The target is a DUF952 domain-containing protein from Plantibacter, and the sequence used here may be just one domain of it. The site is a surface of short helices and loops, where acidic side chains lie among hydrophobic ones.

Target sequence: MTKILHVAIVDDWEASRPFGEYEVSTRAVPFVDAGFVHATTADGLPEVLDRVYGSLQLPLLLIVLDAEELQAAGAEVTWEPAPRVLAPLPTAGPAVIAELPLERDATGAWQVPAALAGLTMG

The starting design is a helical minibinder of 94 residues: SEEVEREILKIFEFYGRTKNPGYRRIALIKMIRVLLKSPEITEETLERIRRRYKEEKGGKISSLSELKEFYRKAKRYLREYLEERREEEEEEER

Backbone model:
């Protein structure tokens, strides 16, 4: 029901698949250093893309997560007011709703994916 | 401890199959977390795992050298991480 979003570097997410767990907090900061995986909401996403990833040229992926499914799997989610996941993310299963490629516009700014609107409204 | 050794072998295999720096960084992150969760891992244990890697995956000498360097990097990072946390704890107690 409650959807939260994580911006991932594509290589980090894909490299994590064989292990089943993704252990990065934000922009390559290891989970062990931060203690949580950084997440956001649809309203907060534009600021995260601009502030954290605006200068990054690597391919990005938007991971759409079900907060209730994460908690059911033992991954605590806190709100301050932005969401934080206090465990590594699973790379598959019911908590991972979608993996949406992020694109830049003509000015080089990261765009919010159009497909996200359909997911957050459902 | 056999589950831990299997996980380390999987990390070694993953690291050895790629030259992609991002993928290698993910392998390092996973090794660090394993070492934090399993502080009893010894050099003898890692040497045993290196031999299994060679036997099971046909590891070449250059691949084995890369695994040794990977292990040294992970150990160095873990040592520095633990030292930094101790310094923070001592400062808080003052």
């Amino acid at each position: 029901m409650t959807k939260i979003l994580h911006v991932a570097i594509v290589d980090d997410w894909e490299a994590s698949r064989p292990f089943g767990e993704y252990e990065v907090s934000t922009r390559a900061v290891p989970f062990v250093d931060a203690g949580f995986v950084h997440a956001t909401t649809a309203d907060g996403l534009p600021e995260v893309l601009d502030r954290v990833y605006g200068s990054l040229q690597l391919p990005l992926l938007l991971i759409v997560l079900d907060a209730e499914e994460l908690q059911a799997a033992g991954a605590e989610v806190t709100w301050e007011p932005a969401p934080r996941v206090l465990a590594p993310l699973p790379t598959a299963g019911p908590a991972v709703i979608a993996e949406l490629p992020l694109e830049r516009d003509a000015t080089g700014a990261w765009q919010v994916p159009a497909a996200l609107a359909g997911l957050t409204m459902g | 401890s056999e589950e831990v050794e299997r996980e380390i072998l999987k990390i070694f295999e993953f690291y050895g199959r790629t030259k992609n720096p991002g993928y290698r960084r993910i392998a390092l992150i996973k090794m660090i977390r394993v070492l934090l969760k399993s502080p009893e891992i010894t050099e003898e244990t890692l040497e045993r795992i290196r031999r299994r890697y060679k036997e099971e995956k046909g590891g070449k000498i250059s691949s084995l050298s890369e695994l040794k360097e990977f292990y040294r990097k992970a150990k160095r990072y873990l040592r520095e991480y633990l030292e930094e946390r101790r310094e923070e704890e001592e400062e808080e107690e003052r």

All structures and outcomes here come from computer prediction, and nothing has been measured at the bench.

At the start, the binder's first helix lays Lys10 and Phe14 against the target's Phe19. Its second helix runs past the target's Asp12, Glu21 and Glu23 and reaches Val32. Each variant is built on the best design so far, called the incumbent, and compared with it. Replacements always refer to the binder.

The variant Y23A+I26K is expected to be a weaker binder than the starting design. In the second helix, Tyr23 rests on the target's Asp11, Glu14 and Ala15, and Ile26 on Asp12 and Ala15. With alanine and lysine there, the model cannot place the binder reliably, perhaps because too much nonpolar cover is gone.

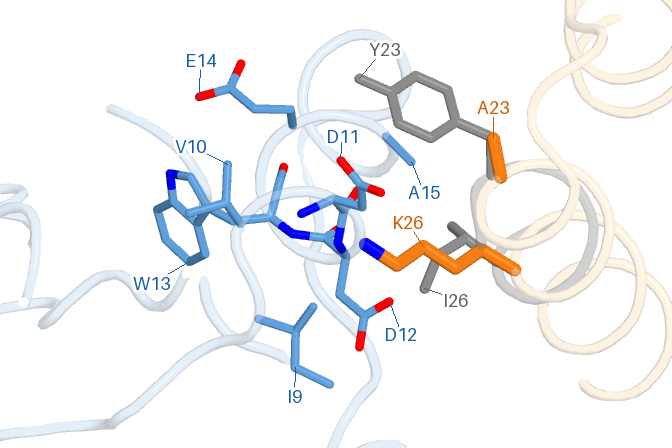
Y23A+I26K is overlaid on the earlier pose near the target's Asp11, Asp12, Glu14 and Ala15, with old side chains gray, new ones orange and target residues blue. The close-ups each come from a single predicted structure, whose polar contacts are dashed; the description keeps to bonds found in a majority of the models.

E7K+L36Y outperforms the starting design in silico and becomes the incumbent. Tyr36, in the second helix, lies against the target's Val32 as leucine did, and the binder's Ile29 gains contact with the target's Glu23. Position 7, in the first helix, has no stable contact before or after. A positive charge may suit this acidic surface, but either replacement could be responsible.

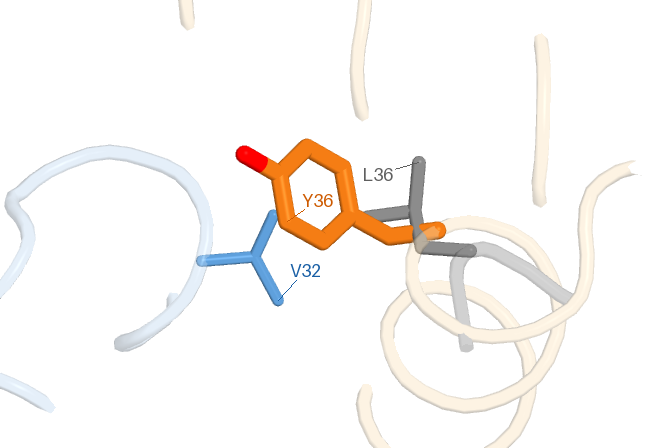
L36Y is shown beside the target's Val32.

R33E+Y81E is inferior by the score. Arg33, in the second helix, forms salt bridges with the target's Glu21 and Glu23, whereas glutamate puts a negative charge beside Glu23. In the fourth helix, position 81 leaves the target's Val29 and Pro30 and brings its new acid close to Asp33. Repulsion is plausible at both places.

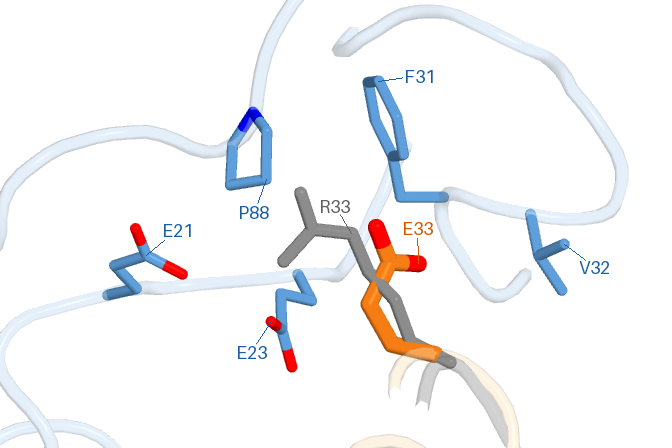
R33E is shown with the target's Glu21, Glu23 and Pro88.

With N20H+K30F, the design is expected to be a much weaker binder, and no dependable pose emerges. The loop residue Asn20 only grazes the target's Asp11. Lys30, in the second helix, does more: it leans on the target's Phe19, hydrogen-bonds to the backbone of Glu21 and pairs with Glu23. Phenylalanine cannot make those polar bonds, so their loss is the likelier cause.

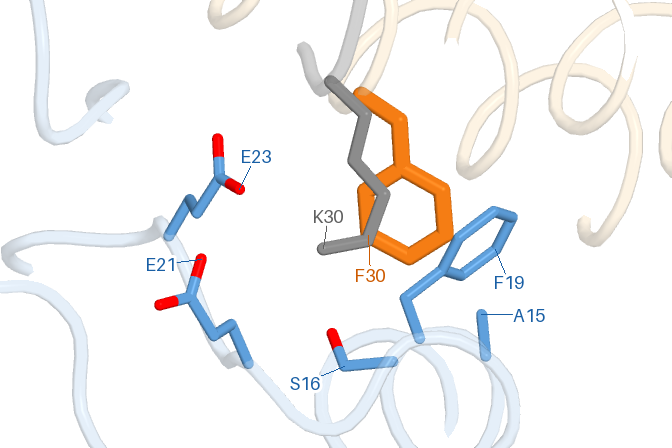
K30F is overlaid on the earlier pose near the target's Phe19, Glu21 and Glu23.

Y23A+I32E underperforms in silico. Where Tyr23 covers the target's Asp11, Glu14 and Ala15, alanine just brushes Ala15. Further along the second helix, the new Glu32 touches the target's Val32 more than isoleucine did, but sits near Asp33. Lost packing and like charges may both contribute.

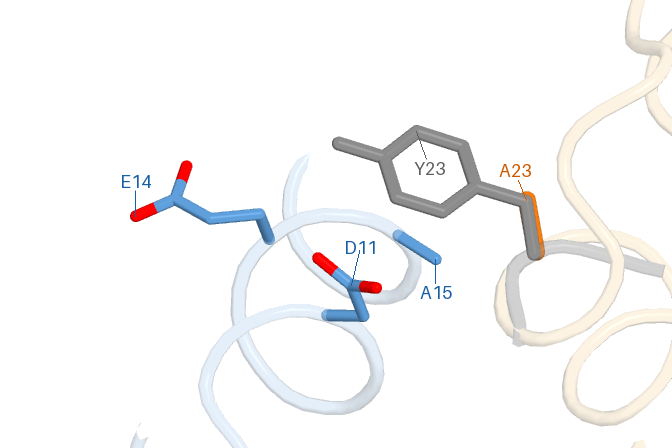
Y23A is shown with the target's Asp11, Glu14 and Ala15.

K30E+R33L is far inferior by the score, and its placement is uncertain. The binder gives up the side chains that pair with the target's Glu21 and Glu23, and one becomes an acid, which would presumably be repelled there.

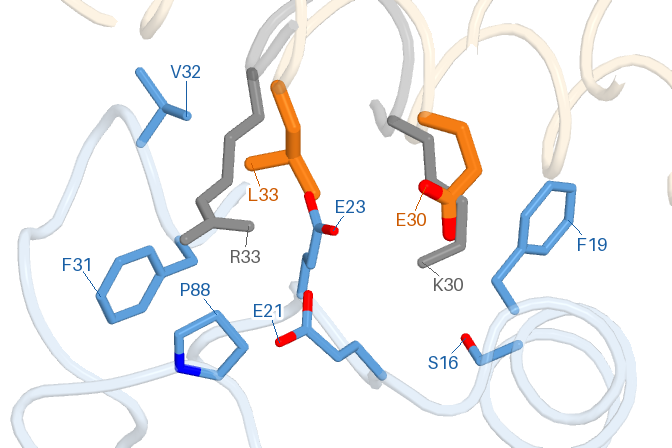
K30E+R33L is overlaid on the earlier pose near the target's Phe19, Glu21, Glu23 and Pro88.

R33Y+S62G is expected to be a much stronger binder and takes over as the incumbent. Tyr33 gives up arginine's salt bridges, but keeps contact with the target's Glu23 and Pro88 and adds Phe31 and Val32, a largely hydrophobic patch well suited to a ring. The binder's Lys7 now pairs with the target's Glu21, and Lys30 gains a hydrogen bond to the target's Ser16 and packing against Glu23. Ile26 loses touch with the target's Ala15. Position 62, in a loop, has no stable contact either way, so tyrosine is the more natural explanation, though it is not tested alone.

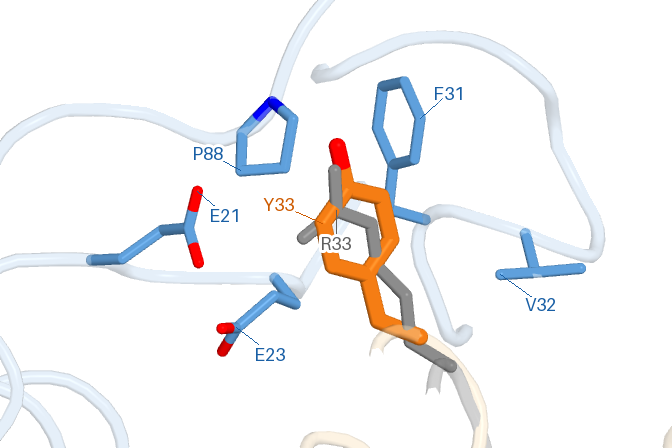
R33Y is shown among the target's Glu23, Phe31, Val32 and Pro88.

F14L+Y36Q is about level with the incumbent by the score and is not kept. Leucine retains Phe14's contacts with the target's Ala15 and Phe19, and glutamine still reaches Val32. Neither position appears to need a ring.

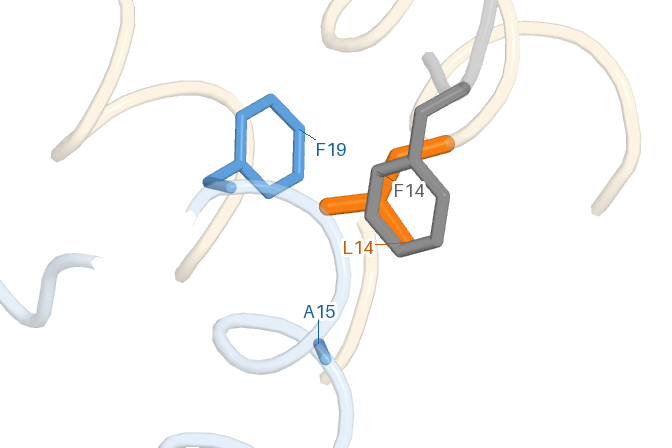
F14L is shown with the target's Ala15 and Phe19.

F14M+Y36L also performs much like the incumbent in silico, so nothing is carried forward. Methionine covers the target's Ala15 and Phe19, and leucine covers Val32. The binder's Lys30 loses its hydrogen bond to the target's Ser16, which suggests that this bond is dispensable.

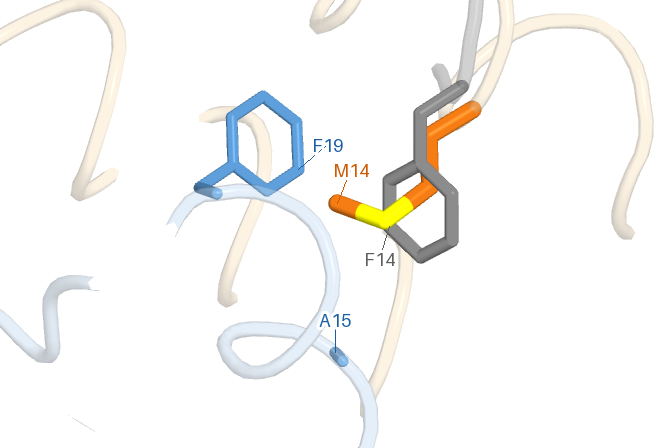
F14M is shown with the target's Ala15 and Phe19.

K30I+Y33R underperforms by a wide margin in silico. Ile30 keeps only the contact with the target's Phe19. Arg33 restores its salt bridges to the target's Glu21 and Glu23 but leaves Phe31 and Val32, and the binder's Lys7 loses its pairing. Arginine's charge apparently cannot make up for the combined losses.

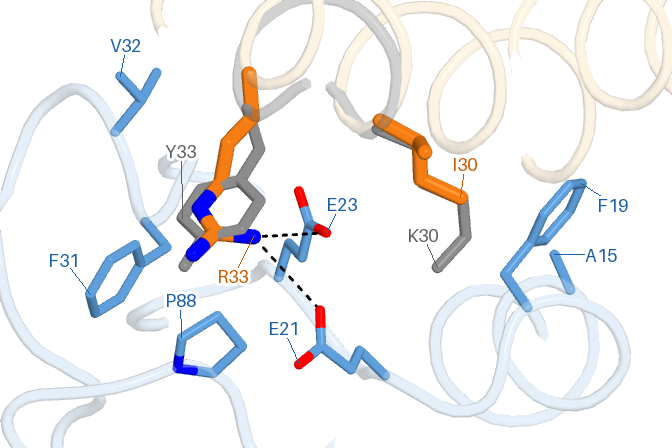
K30I+Y33R is shown with the target's Phe19, Glu21, Glu23, Phe31 and Val32.

I26V+Y36L is expected to be a weaker binder. Valine keeps isoleucine's contact with the target's Asp12 and adds Ala15, while Leu36 only skims Val32. Since Y36L was tolerated alongside F14M, the shorter valine may be the cause, but its contacts do not show why.

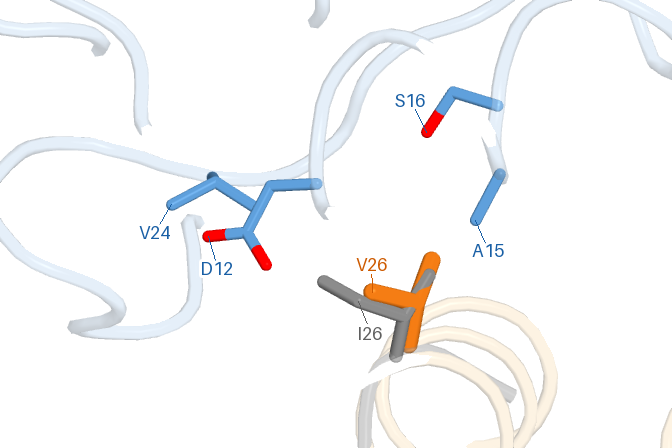
I26V is shown near the target's Asp12 and Ala15.

By the score, K10I+I26R is far inferior, and the model settles on no reliable arrangement. Lys10 lies along the target's Pro18 and Phe19 and hydrogen-bonds to the Pro18 backbone, a bond isoleucine cannot make. Arginine might seem a good partner for the target's Asp12, but it may be too long for the space Ile26 fills.

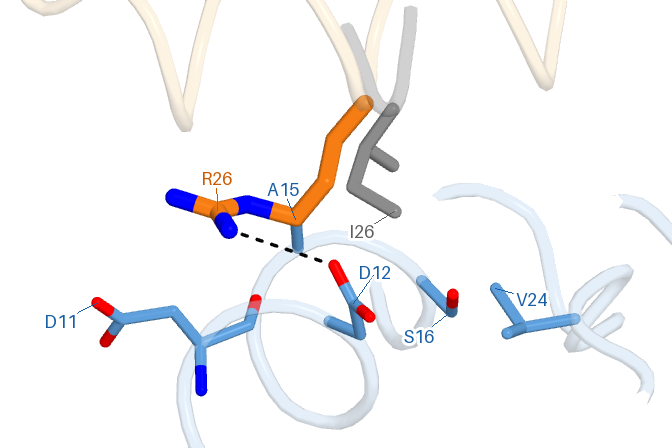
I26R is shown near the target's Asp11, Asp12 and Ala15.

K10Y+Y36I is expected to be a far weaker binder, again without a trustworthy pose. Tyrosine displaces the lysine that bonds to the target's Pro18, and isoleucine displaces the ring on Val32. Position 36 has accepted other side chains, so suspicion falls on the loss of Lys10.

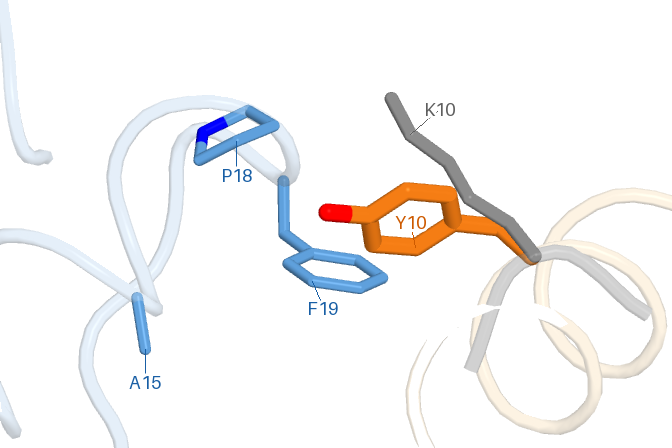
K10Y is overlaid on the earlier pose near the target's Pro18 and Phe19.

R25A+K30M underperforms heavily in silico, leaving the binder's position unresolved. In the second helix, Arg25 pairs with the target's Asp12 and touches Ala28, neither of which alanine is likely to do. Methionine resembles Lys30 in shape but lacks the charged tip that engages the target's Ser16, Glu21 and Glu23.

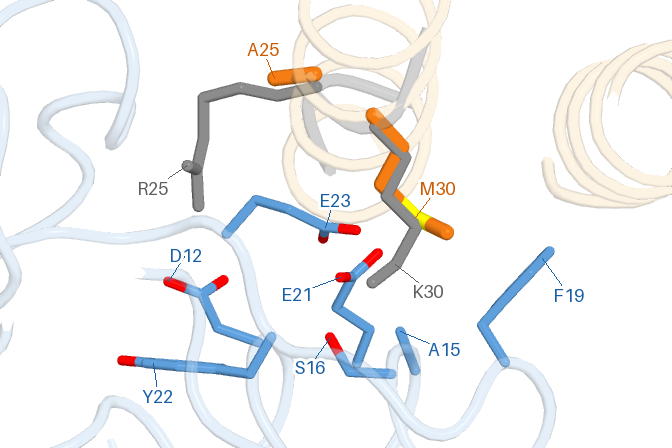
R25A+K30M is overlaid on the earlier pose near the target's Asp12, Ser16, Glu21 and Glu23.

K30R+Y77L is inferior by the score. Arginine stays on the target's Phe19 and forms salt bridges with Glu21 and Glu23, but lacks lysine's hydrogen bonds to Ser16 and the Glu21 backbone. The binder's Lys7 also loses its salt bridge. Position 77, in the fourth helix, has no stable contact in either form. Charge alone may not be enough at position 30.

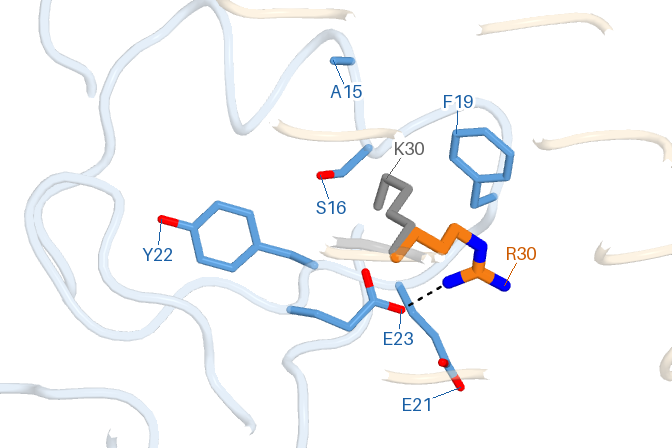
K30R is shown with the target's Ser16, Phe19, Glu21 and Glu23.

Y77K+Y81I outperforms the incumbent in silico and replaces it. Ile81 lies on the target's Val32 and Asp33 just as tyrosine did, and Lys77 makes no lasting contact. The contacts do not explain the gain, though added positive charge or a better fit of the fourth helix could contribute.

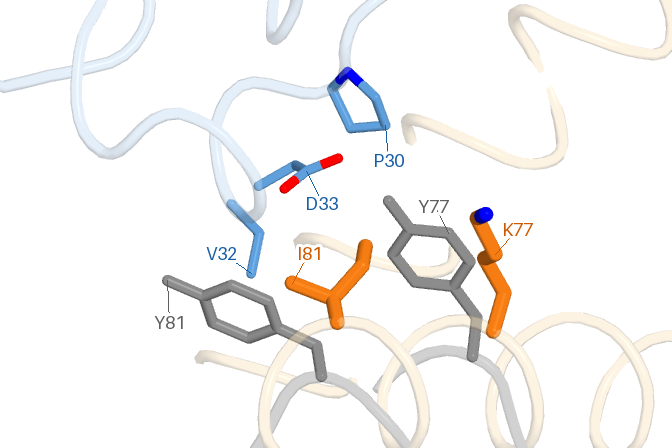
Y77K+Y81I is shown with the target's Pro30, Val32 and Asp33.

With I26N+K30M, a much weaker binder is expected, and the pose becomes unreliable. Asparagine puts a small polar group where Ile26 meets the target's Asp12, and methionine again removes the charge facing Glu23. Either could unsettle the second helix.

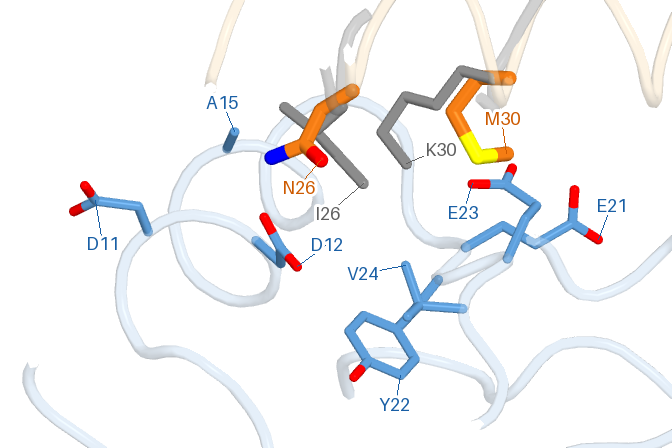
I26N+K30M is overlaid on the earlier pose near the target's Asp12, Glu21 and Glu23.

R25N+Y36F is essentially unchanged by the score, and the incumbent stays. Asn25 loses the salt bridge to the target's Asp12 and hardly reaches Ala28, while Phe36 keeps the contact with Val32. That bridge seems to matter little, which points to K30M as the likelier problem in R25A+K30M.

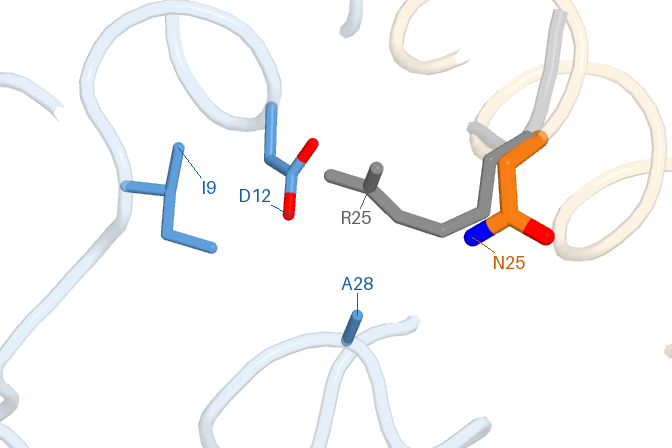
R25N is shown with the target's Asp12 and Ala28.

K30M+I81E is far inferior by the score. Met30 keeps the contact with the target's Phe19 but none of lysine's polar bonds. Glu81 shifts from the target's Val32 to Pro30 and sets its charge beside Asp33. The binder's Lys7 gains a salt bridge to the target's Glu23, which does not appear to compensate.

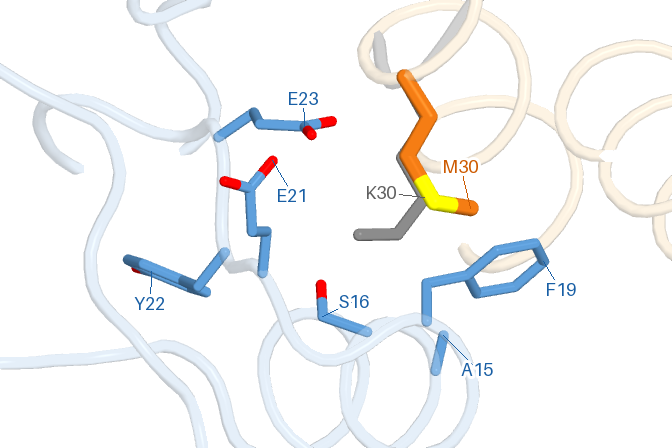
K30M is shown with the target's Ser16, Phe19, Glu21 and Glu23.

The best design overall carries E7K+R33Y+L36Y+S62G+Y77K+Y81I. It has a confidently modelled interface and is expected to be a much stronger binder than the starting design.

Final sequence: SEEVERKILKIFEFYGRTKNPGYRRIALIKMIYVLYKSPEITEETLERIRRRYKEEKGGKIGSLSELKEFYRKAKRKLREILEERREEEEEEER

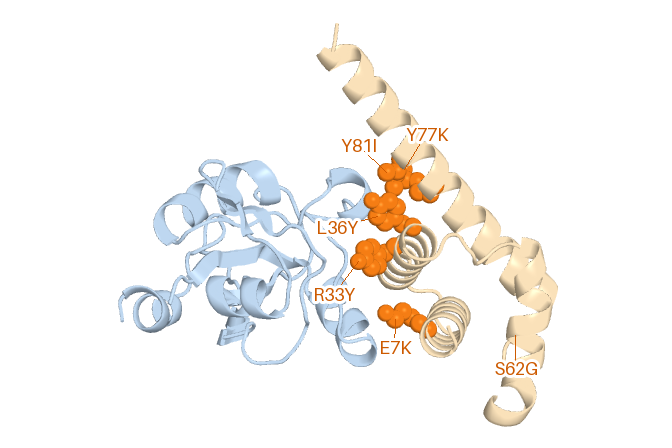
The whole final complex shows the target in pale blue and the binder in pale orange, with side chains that differ from the start as orange spheres.

Because replacements come in pairs, the lessons for single positions are inferences. The predictions most consistently favor lysine at binder position 30, where its stem lies on the target's Phe19 and its tip meets Glu23 and the Glu21 backbone. Every variant that replaces it does worse, even with arginine. They also favor keeping Lys10 against the target's Pro18 and Phe19, and placing tyrosine at position 33 over Phe31, Val32 and Pro88.

Around this core, the favored design has Lys7 paired with the target's Glu21, Tyr23 on Asp11, Ile26 on Asp12, and Ile81 on Val32 and Asp33. There is more freedom elsewhere: position 14 accepts phenylalanine, leucine or methionine, position 36 accepts several medium or large side chains, and position 25 can do without its salt bridge.

The predictions disfavor removing the lysines at binder positions 10 and 30, trimming Tyr23 to alanine, and giving position 26 a smaller, polar or charged side chain. They also disfavor acids at positions 30, 32, 33 and 81, which face the target's own negative charges.